A binder for this site has to cover a mostly helical surface where exposed methionines, leucines and aromatic rings lie among polar groups. It must bury the greasy side chains without leaving the polar ones short of partners. The target is a bacterial nucleotidyltransferase, and the binder is a 66-residue miniprotein with two helices.

Target: MVKDKLRIKDILNSIHNIGVFLEGKYYEDLEGSMLLKSAVMAQLMIIGEAAKNVSEKTKEKYEDIEWKKASSMRDILIHEYFGVEWEIVWDTIKEDLPILEAKLQEIYEETSNDKD

Starting binder: MKENFTDEQVRRIKFSLEMLKEIFIDIIRDEKNSDDTRRRALMLLIELLPLMEEFKEYLKERAARQ

Computed backbone of the complex, before any changes:
Amino acid sequence: MVKDKLRIKDILNSIHNIGVFLEGKYYEDLEGSMLLKSAVMAQLMIIGEAAKNVSEKTKEKYEDIEWKKASSMRDILIHEYFGVEWEIVWDTIKEDLPILEAKLQEIYEETSNDKD
Amino acid sequence: MKENFTDEQVRRIKFSLEMLKEIFIDIIRDEKNSDDTRRRALMLLIELLPLMEEFKEYLKERAARQ
């Protein structure tokens, strides 16, 4: 539906923003910077909220996407902020987000081309 | 603020901090959230606001050099 397409676009934009923040940076830059941590947190929370709000119909259609893993990020970040393992966040960004991005980009292009 | 950022990084970081502020405010104002969740969002907002002011001053200094 139109709302799901907008939510997928939000996820894609947020993944892109994280990529831009961290271009030319290493884990030590993230770990030592409250500014980068806050910017990354914002984008991960946007991803989690958007993934949570994607309809169950869309989630069933695209079962190869880890919707629950993506949607849990917002709740984890709010509730576990003082215990966040930033090394794990870094690994998620480097390993999981590119996979999610590729799958969602394909879906986004399909829904954009489905016109009357 | 000591970090080197490109113009594009600065723009997206600025946008992200503004969005994070709004996210925390929305959580605080939404009575459907538990008291614990709302308090945690408030604590995070209290830390975020001084950081945003520090970043604003960095942006002013950066613009003056250009």

Structures and outcomes are all computed, so every statement about binding is a prediction. Each round modifies the baseline, the best design so far, and every replacement is in the binder.

Round 1 is p.Glu61Asp, late in the second helix, where glutamate has no steady contact with the target. Swap in aspartate and the binder is predicted to bind just like the baseline. The shorter acid makes no lasting contact either, which probably explains the tie. Glu61 stays.

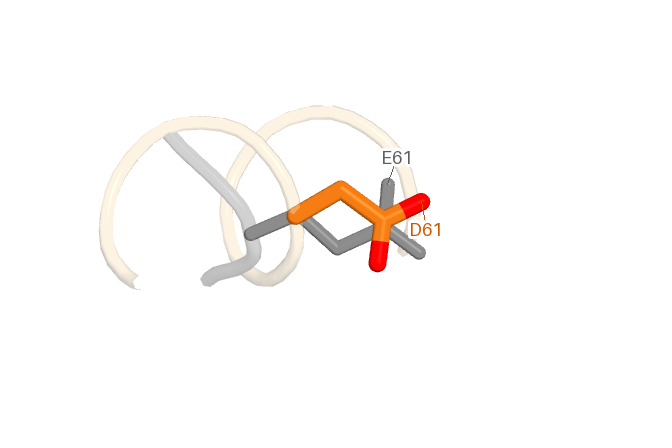
The site of p.Glu61Asp, with no target residue near enough to draw; close-ups show the old side chain in gray, the new in orange and target residues in blue. Each close-up shows one of several predicted models, with close polar atoms joined by dashes; a bond that most other predictions lack is treated as absent in the text.

Round 2, p.Arg62Trp, changes the neighboring arginine, also free of steady target contacts. The predicted call: no difference. Tryptophan finds no partner, and although binder Ser16 gains a hydrogen bond to the backbone of target Ala39, the baseline stands.

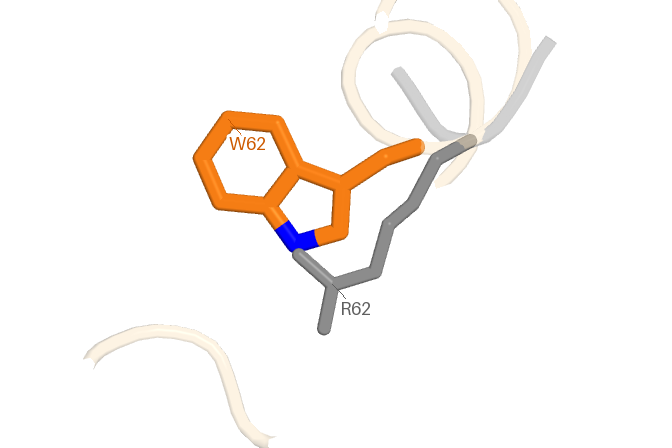
The site of p.Arg62Trp, with no target residue close enough to show.

Round 3 combines p.Met1Phe, p.Met19Gln and p.Phe24Trp. Met1, in the opening loop, rests on target Leu35. In the first helix, Met19 lies against target Ile46, and Phe24 against target Met41 and Ile78. Following these replacements, the binder is predicted to bind more strongly. All three keep their partners, while Gln19 adds a hydrogen bond to target Gln43 and Trp24 reaches target Met45. Binder Leu20 also picks up target Met41. Amide pairing and a broader ring could each help, but this round cannot divide the credit. The trio enters the baseline.

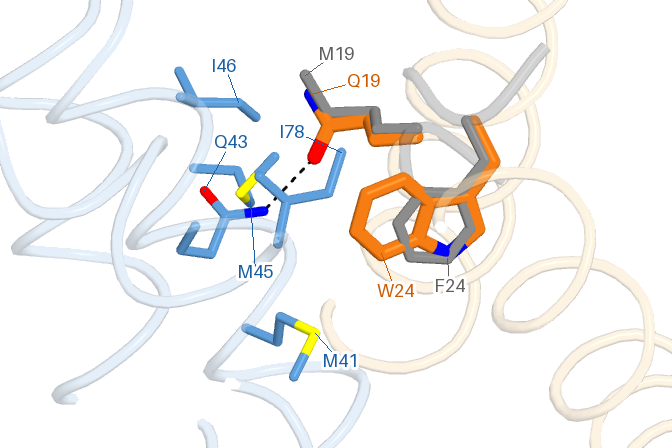
Replacements p.Phe24Trp and p.Met19Gln with target Met41, Gln43, Met45, Ile46 and Ile78.

Round 4 is p.Asn4Asp, at a loop residue whose backbone hydrogen-bonds to target Lys25. Against the baseline, it likely ties on predicted binding. The bond survives, as suits an interaction made by the main chain, while binder Ile23 loses touch with target Ile46. Asn4 is kept.

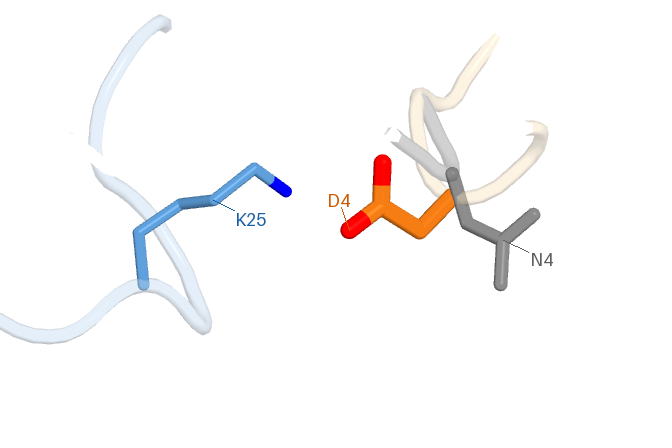
Replacement p.Asn4Asp beside target Lys25.

Round 5, p.Gln19Met, returns methionine to where glutamine bonds with target Gln43 and leans on target Ile46. The entry reads: predicted looser than the baseline. Methionine still meets Ile46 but cannot replace the amide's hydrogen bond. Binder Ile23 also leaves target Ile46, yet that happened harmlessly in round 4, so the missing bond is the likelier cause. Gln19 stays.

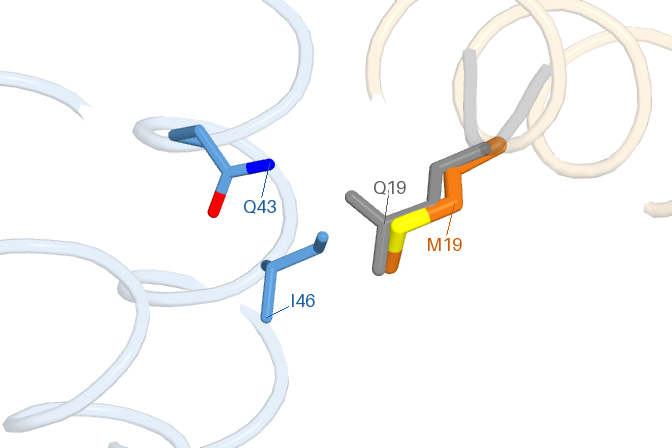
Replacement p.Gln19Met with target Gln43 and Ile46.

Round 6 is p.Leu20Gly, removing a first-helix side chain that sits against target Ser38, Met41 and Ala42. If tested, it is predicted to come out ahead of the baseline. Glycine only grazes target Ala42, but its neighbors adjust: binder Ser16 bonds to the backbone of target Ala39 and presses against target Gln43, and binder Leu17 trades target Leu35 for Ala39. Binder Phe5 lets go of target Leu36. Glycine usually costs helix stability, but leucine may have been propping the two proteins apart. Gly20 joins the baseline.

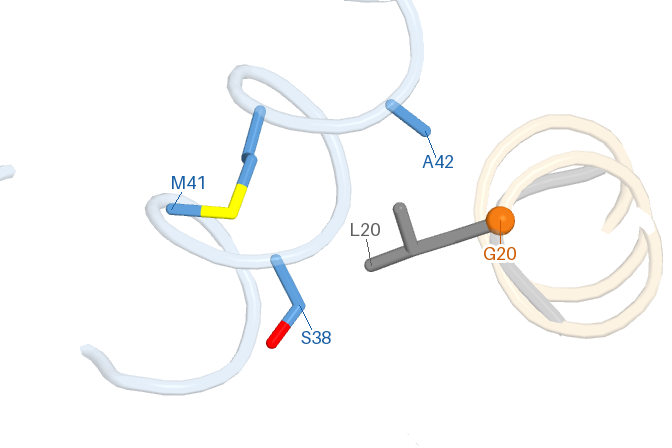
Replacement p.Leu20Gly facing target Ser38, Met41 and Ala42.

Round 7 is p.Arg40Gln, in the second helix. Arginine lies along target Ile78 and His79 and hydrogen-bonds to the latter's backbone. Swap in glutamine and predicted binding matches the baseline. Glutamine merely brushes both residues, suggesting that these contacts contribute little. Arg40 remains.

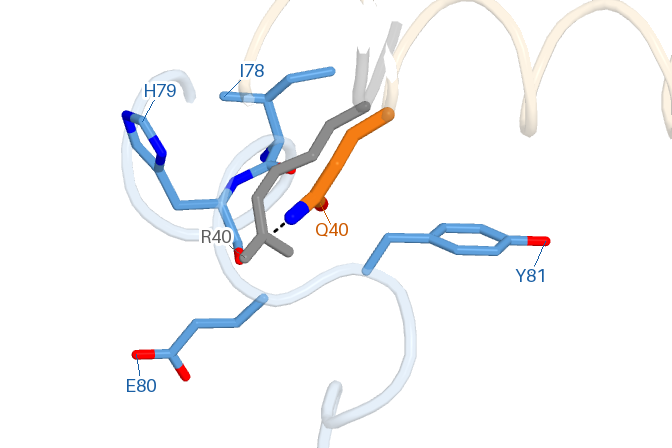
Replacement p.Arg40Gln near target Ile78, His79, Glu80 and Tyr81.

Round 8, p.Phe5Leu, changes a loop ring resting on target Lys25 and Leu35. The computed call: no difference. Leucine hardly reaches either, so close packing here seems dispensable. The baseline keeps Phe5.

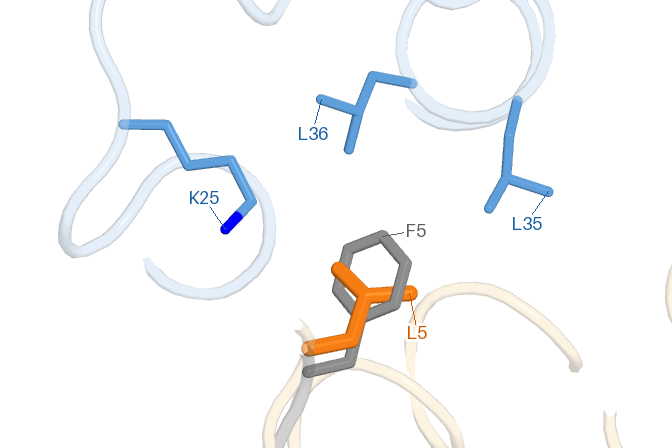
Replacement p.Phe5Leu with target Lys25, Leu35 and Leu36.

Round 9 is p.Phe1Met, at the terminal residue covering target Leu35. Following this reversal, the binder is expected to bind as strongly as before. Methionine covers the same leucine, which suggests that the ring was not behind the gain in round 3. Phe1 stays.

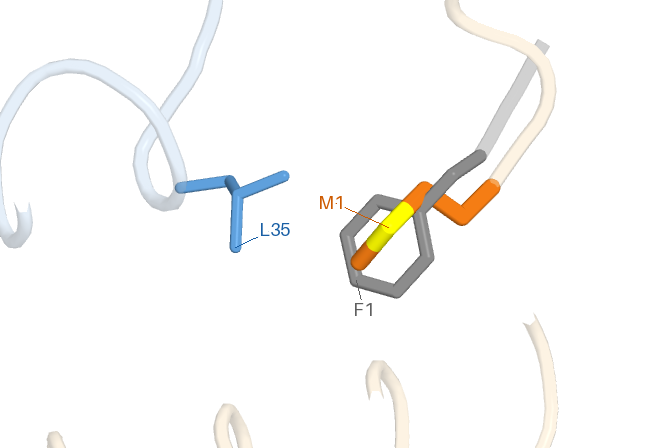
Replacement p.Phe1Met beside target Leu35.

Round 10 is p.Leu48Val, at a second-helix leucine that only skims target Ser38. Against the baseline, it likely loses on predicted binding. Valine skims the same serine, and binder Phe5 regains target Leu36, so the contacts do not explain the loss. Beta-branched valine may suit the helix or the binder's own packing less well. Leu48 is retained.

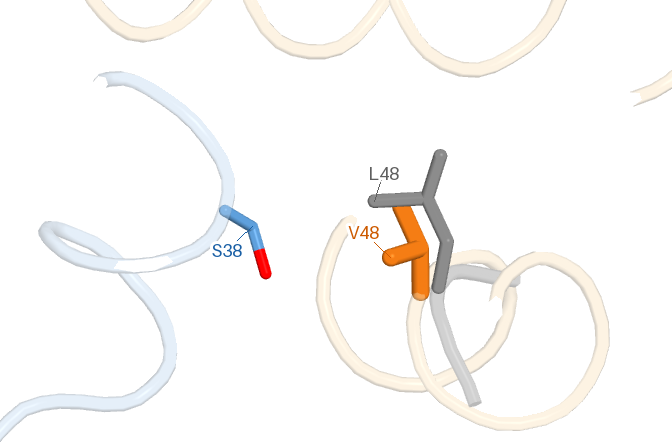
Replacement p.Leu48Val near target Ser38.

Round 11 is p.Ser16Phe, in the first helix. Serine nestles against target Phe21, Ala39 and Gln43, hydrogen-bonding to Gln43 and the Ala39 backbone. The entry reads: predicted far looser than the baseline. No reliable bound arrangement emerges, so the new contacts are unknown. Phenylalanine lacks the hydroxyl and is probably too large for the space. Ser16 stays.

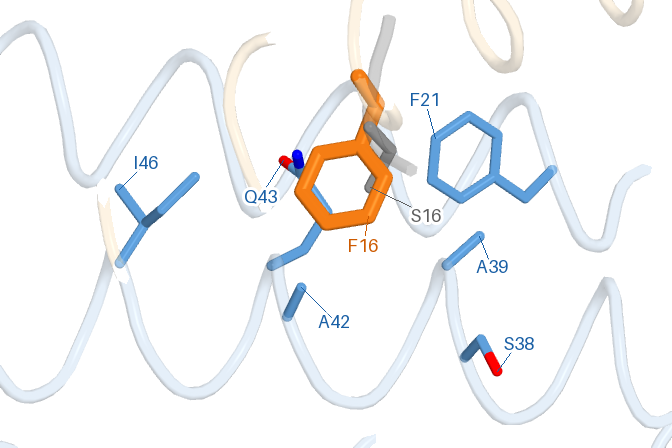
Replacement p.Ser16Phe among target Phe21, Ser38, Ala39, Ala42, Gln43 and Ile46.

Round 12, p.Glu8Trp, changes an acid early in the first helix that touches target Val20. If tested, it is expected to fall behind the baseline. Tryptophan still touches Val20, and binder Phe5 recovers target Leu36, leaving no obvious cause among the contacts. This position may favor a charged, solvated group over a bulky ring. Glu8 remains.

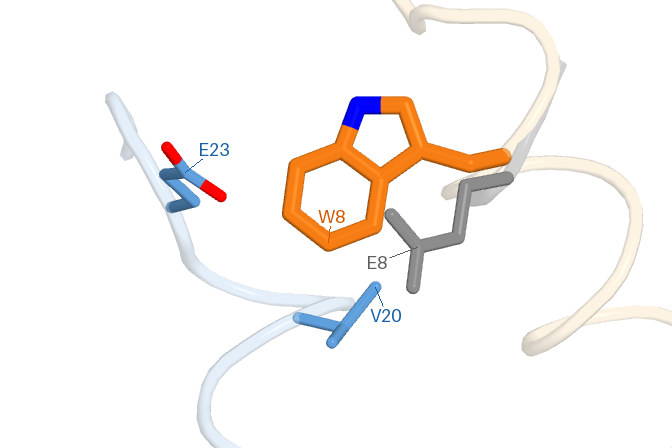
Replacement p.Glu8Trp with target Val20 and Glu23.

Round 13 is p.Ser16Tyr, again at the serine held by target Phe21, Ala39 and Gln43. Swap in tyrosine and the predicted result is a far weaker binder, with no trustworthy placement on the target. A hydroxyl at the end of a ring does not substitute for serine's, so both aromatics likely fail through bulk. Ser16 is kept.

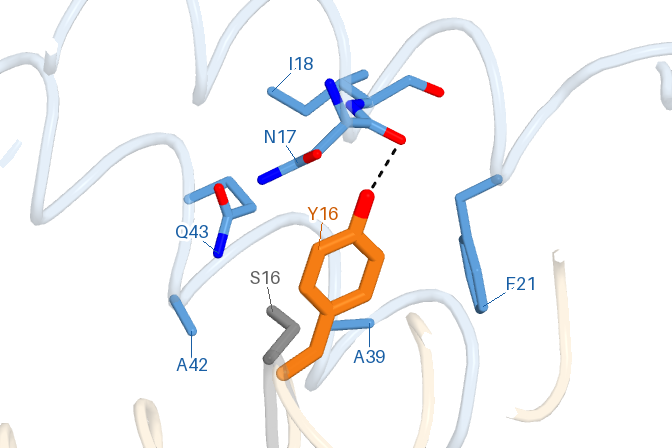
Replacement p.Ser16Tyr among target Asn17, Ile18, Phe21, Ala39, Ala42 and Gln43.

Round 14, p.Phe1Ile, revisits the ring on target Leu35. The predicted call: no difference. Isoleucine keeps that contact, while binder Phe5 and Leu17 regain target Leu36 and Leu35, respectively. The terminus apparently accepts varied hydrophobic shapes, and the baseline is unchanged.

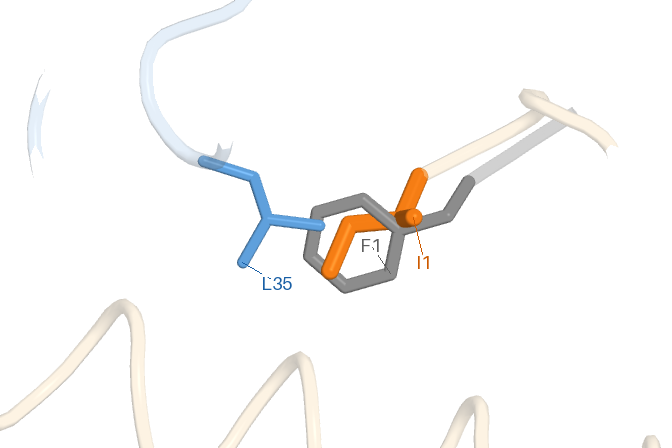
Replacement p.Phe1Ile beside target Leu35.

Round 15 is p.Glu47Asp, shortening a second-helix acid that hydrogen-bonds to target Tyr81. Following the replacement, modelled binding is as strong as before. Aspartate loses the bond and scarcely reaches the tyrosine, while binder Phe5 regains target Leu36. The bond seems to count for little, perhaps because water competes for it. Glu47 stays.

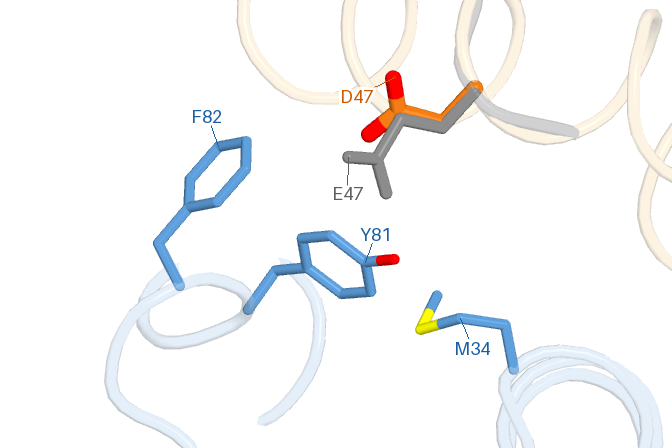
Replacement p.Glu47Asp near target Met34, Tyr81 and Phe82.

Round 16, p.Glu47Gln, neutralizes the same partner of target Tyr81. Against the baseline, it likely ties on predicted binding. Glutamine preserves the hydrogen bond and adds contact with target Met34, so the charge appears optional too. Glu47 again remains.

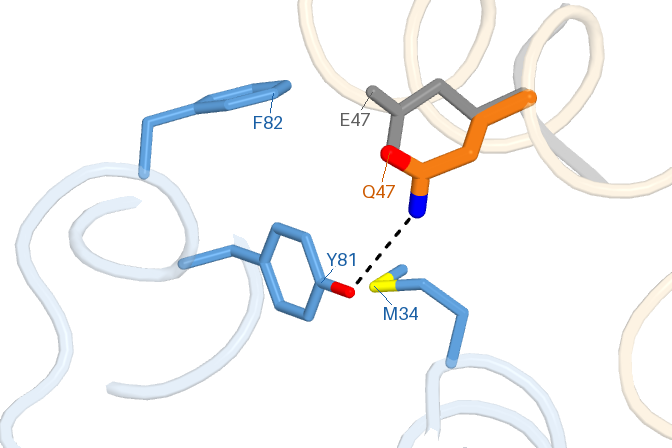
Replacement p.Glu47Gln near target Met34, Tyr81 and Phe82.

Round 17 is p.Arg40His, at the arginine that lies on target Ile78 and His79 and bonds to the His79 backbone. The entry reads: predicted on par with the baseline. Histidine touches both residues but bonds to the Ile78 backbone instead. As with glutamine, this patch seems tolerant of different polar side chains. Arg40 is retained.

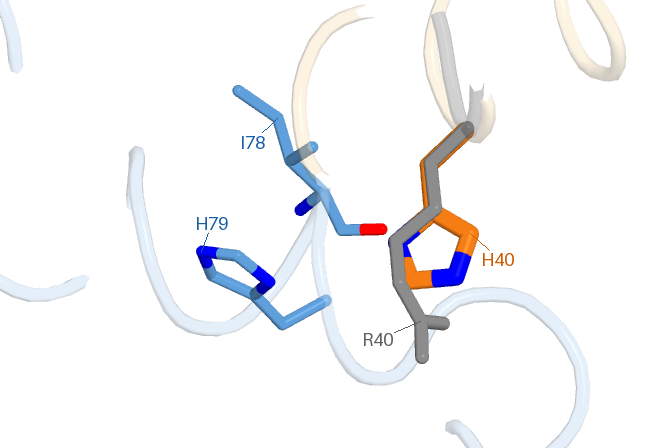
Replacement p.Arg40His with target Ile78 and His79.

Round 18 combines p.Glu8Phe, p.Ile13Val and p.Leu44Phe. In the first helix, Glu8 touches target Val20, and Ile13 fits against target Phe21, Leu35 and Ala39. In the second, Leu44 meets target Tyr81. If tested, the trio is predicted to trail the baseline. Phe8 keeps target Val20, Val13 loses target Ala39, and Phe44 adds target Met41 and Ile78. Binder Phe5 and Leu17 also recover target Leu36 and Leu35. A ring at position 8 echoes round 12, but lost packing at 13 or crowding at 44 could also be responsible. None is carried forward.

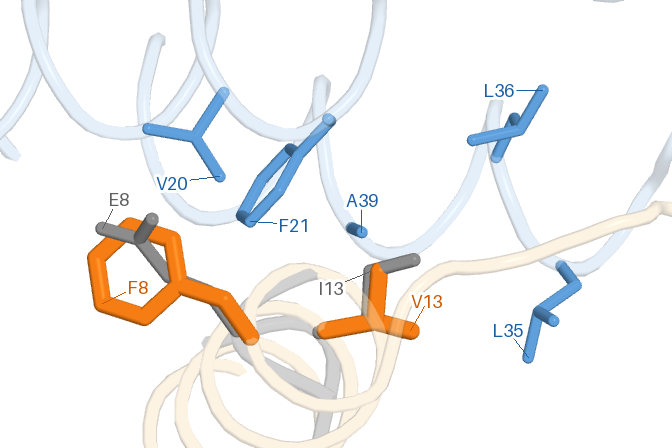
Replacements p.Ile13Val and p.Glu8Phe with target Val20, Phe21, Leu35, Leu36 and Ala39.

The best design overall comes from round 6 and carries p.Met1Phe, p.Met19Gln, p.Leu20Gly and p.Phe24Trp. Its interface is confidently modelled, and it is predicted to bind far better than the starting binder.

Final binder: FKENFTDEQVRRIKFSLEQGKEIWIDIIRDEKNSDDTRRRALMLLIELLPLMEEFKEYLKERAARQ

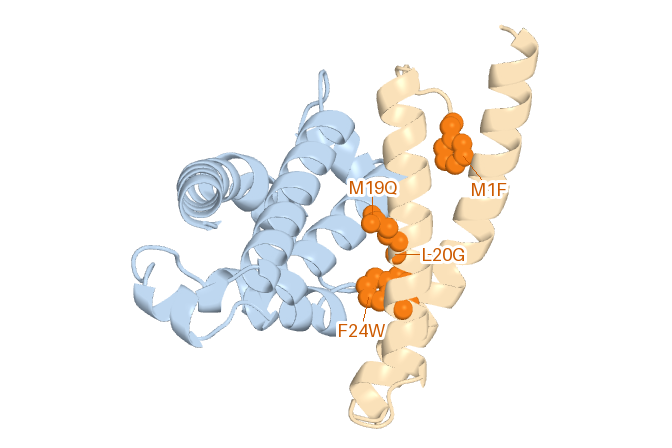
The whole final complex, with the target in pale blue, the binder in pale orange and side chains that differ from the start as orange spheres.

The predictions favor a first helix that sits close to the target, with small residues at its center. Binder position 16 suits serine, hydrogen-bonded to target Gln43 and the Ala39 backbone, and position 20 does better with glycine than leucine opposite target Ala42. Position 19 prefers glutamine, whose amide also pairs with target Gln43.

Hydrophobic side chains flank this center. Binder Ile13 covers target Phe21, Leu35 and Ala39, binder Ile23 covers target Ala42, Met45 and Ile46, and binder Trp24 lies on target Met41 and Met45, although none of the three was varied alone. Binder positions 1, 4, 5, 40, 47, 61 and 62 tolerate the replacements tried, and extra contacts there bring no predicted gain. The models argue against tryptophan at 8, methionine at 19, valine at 48 and, above all, an aromatic ring at 16.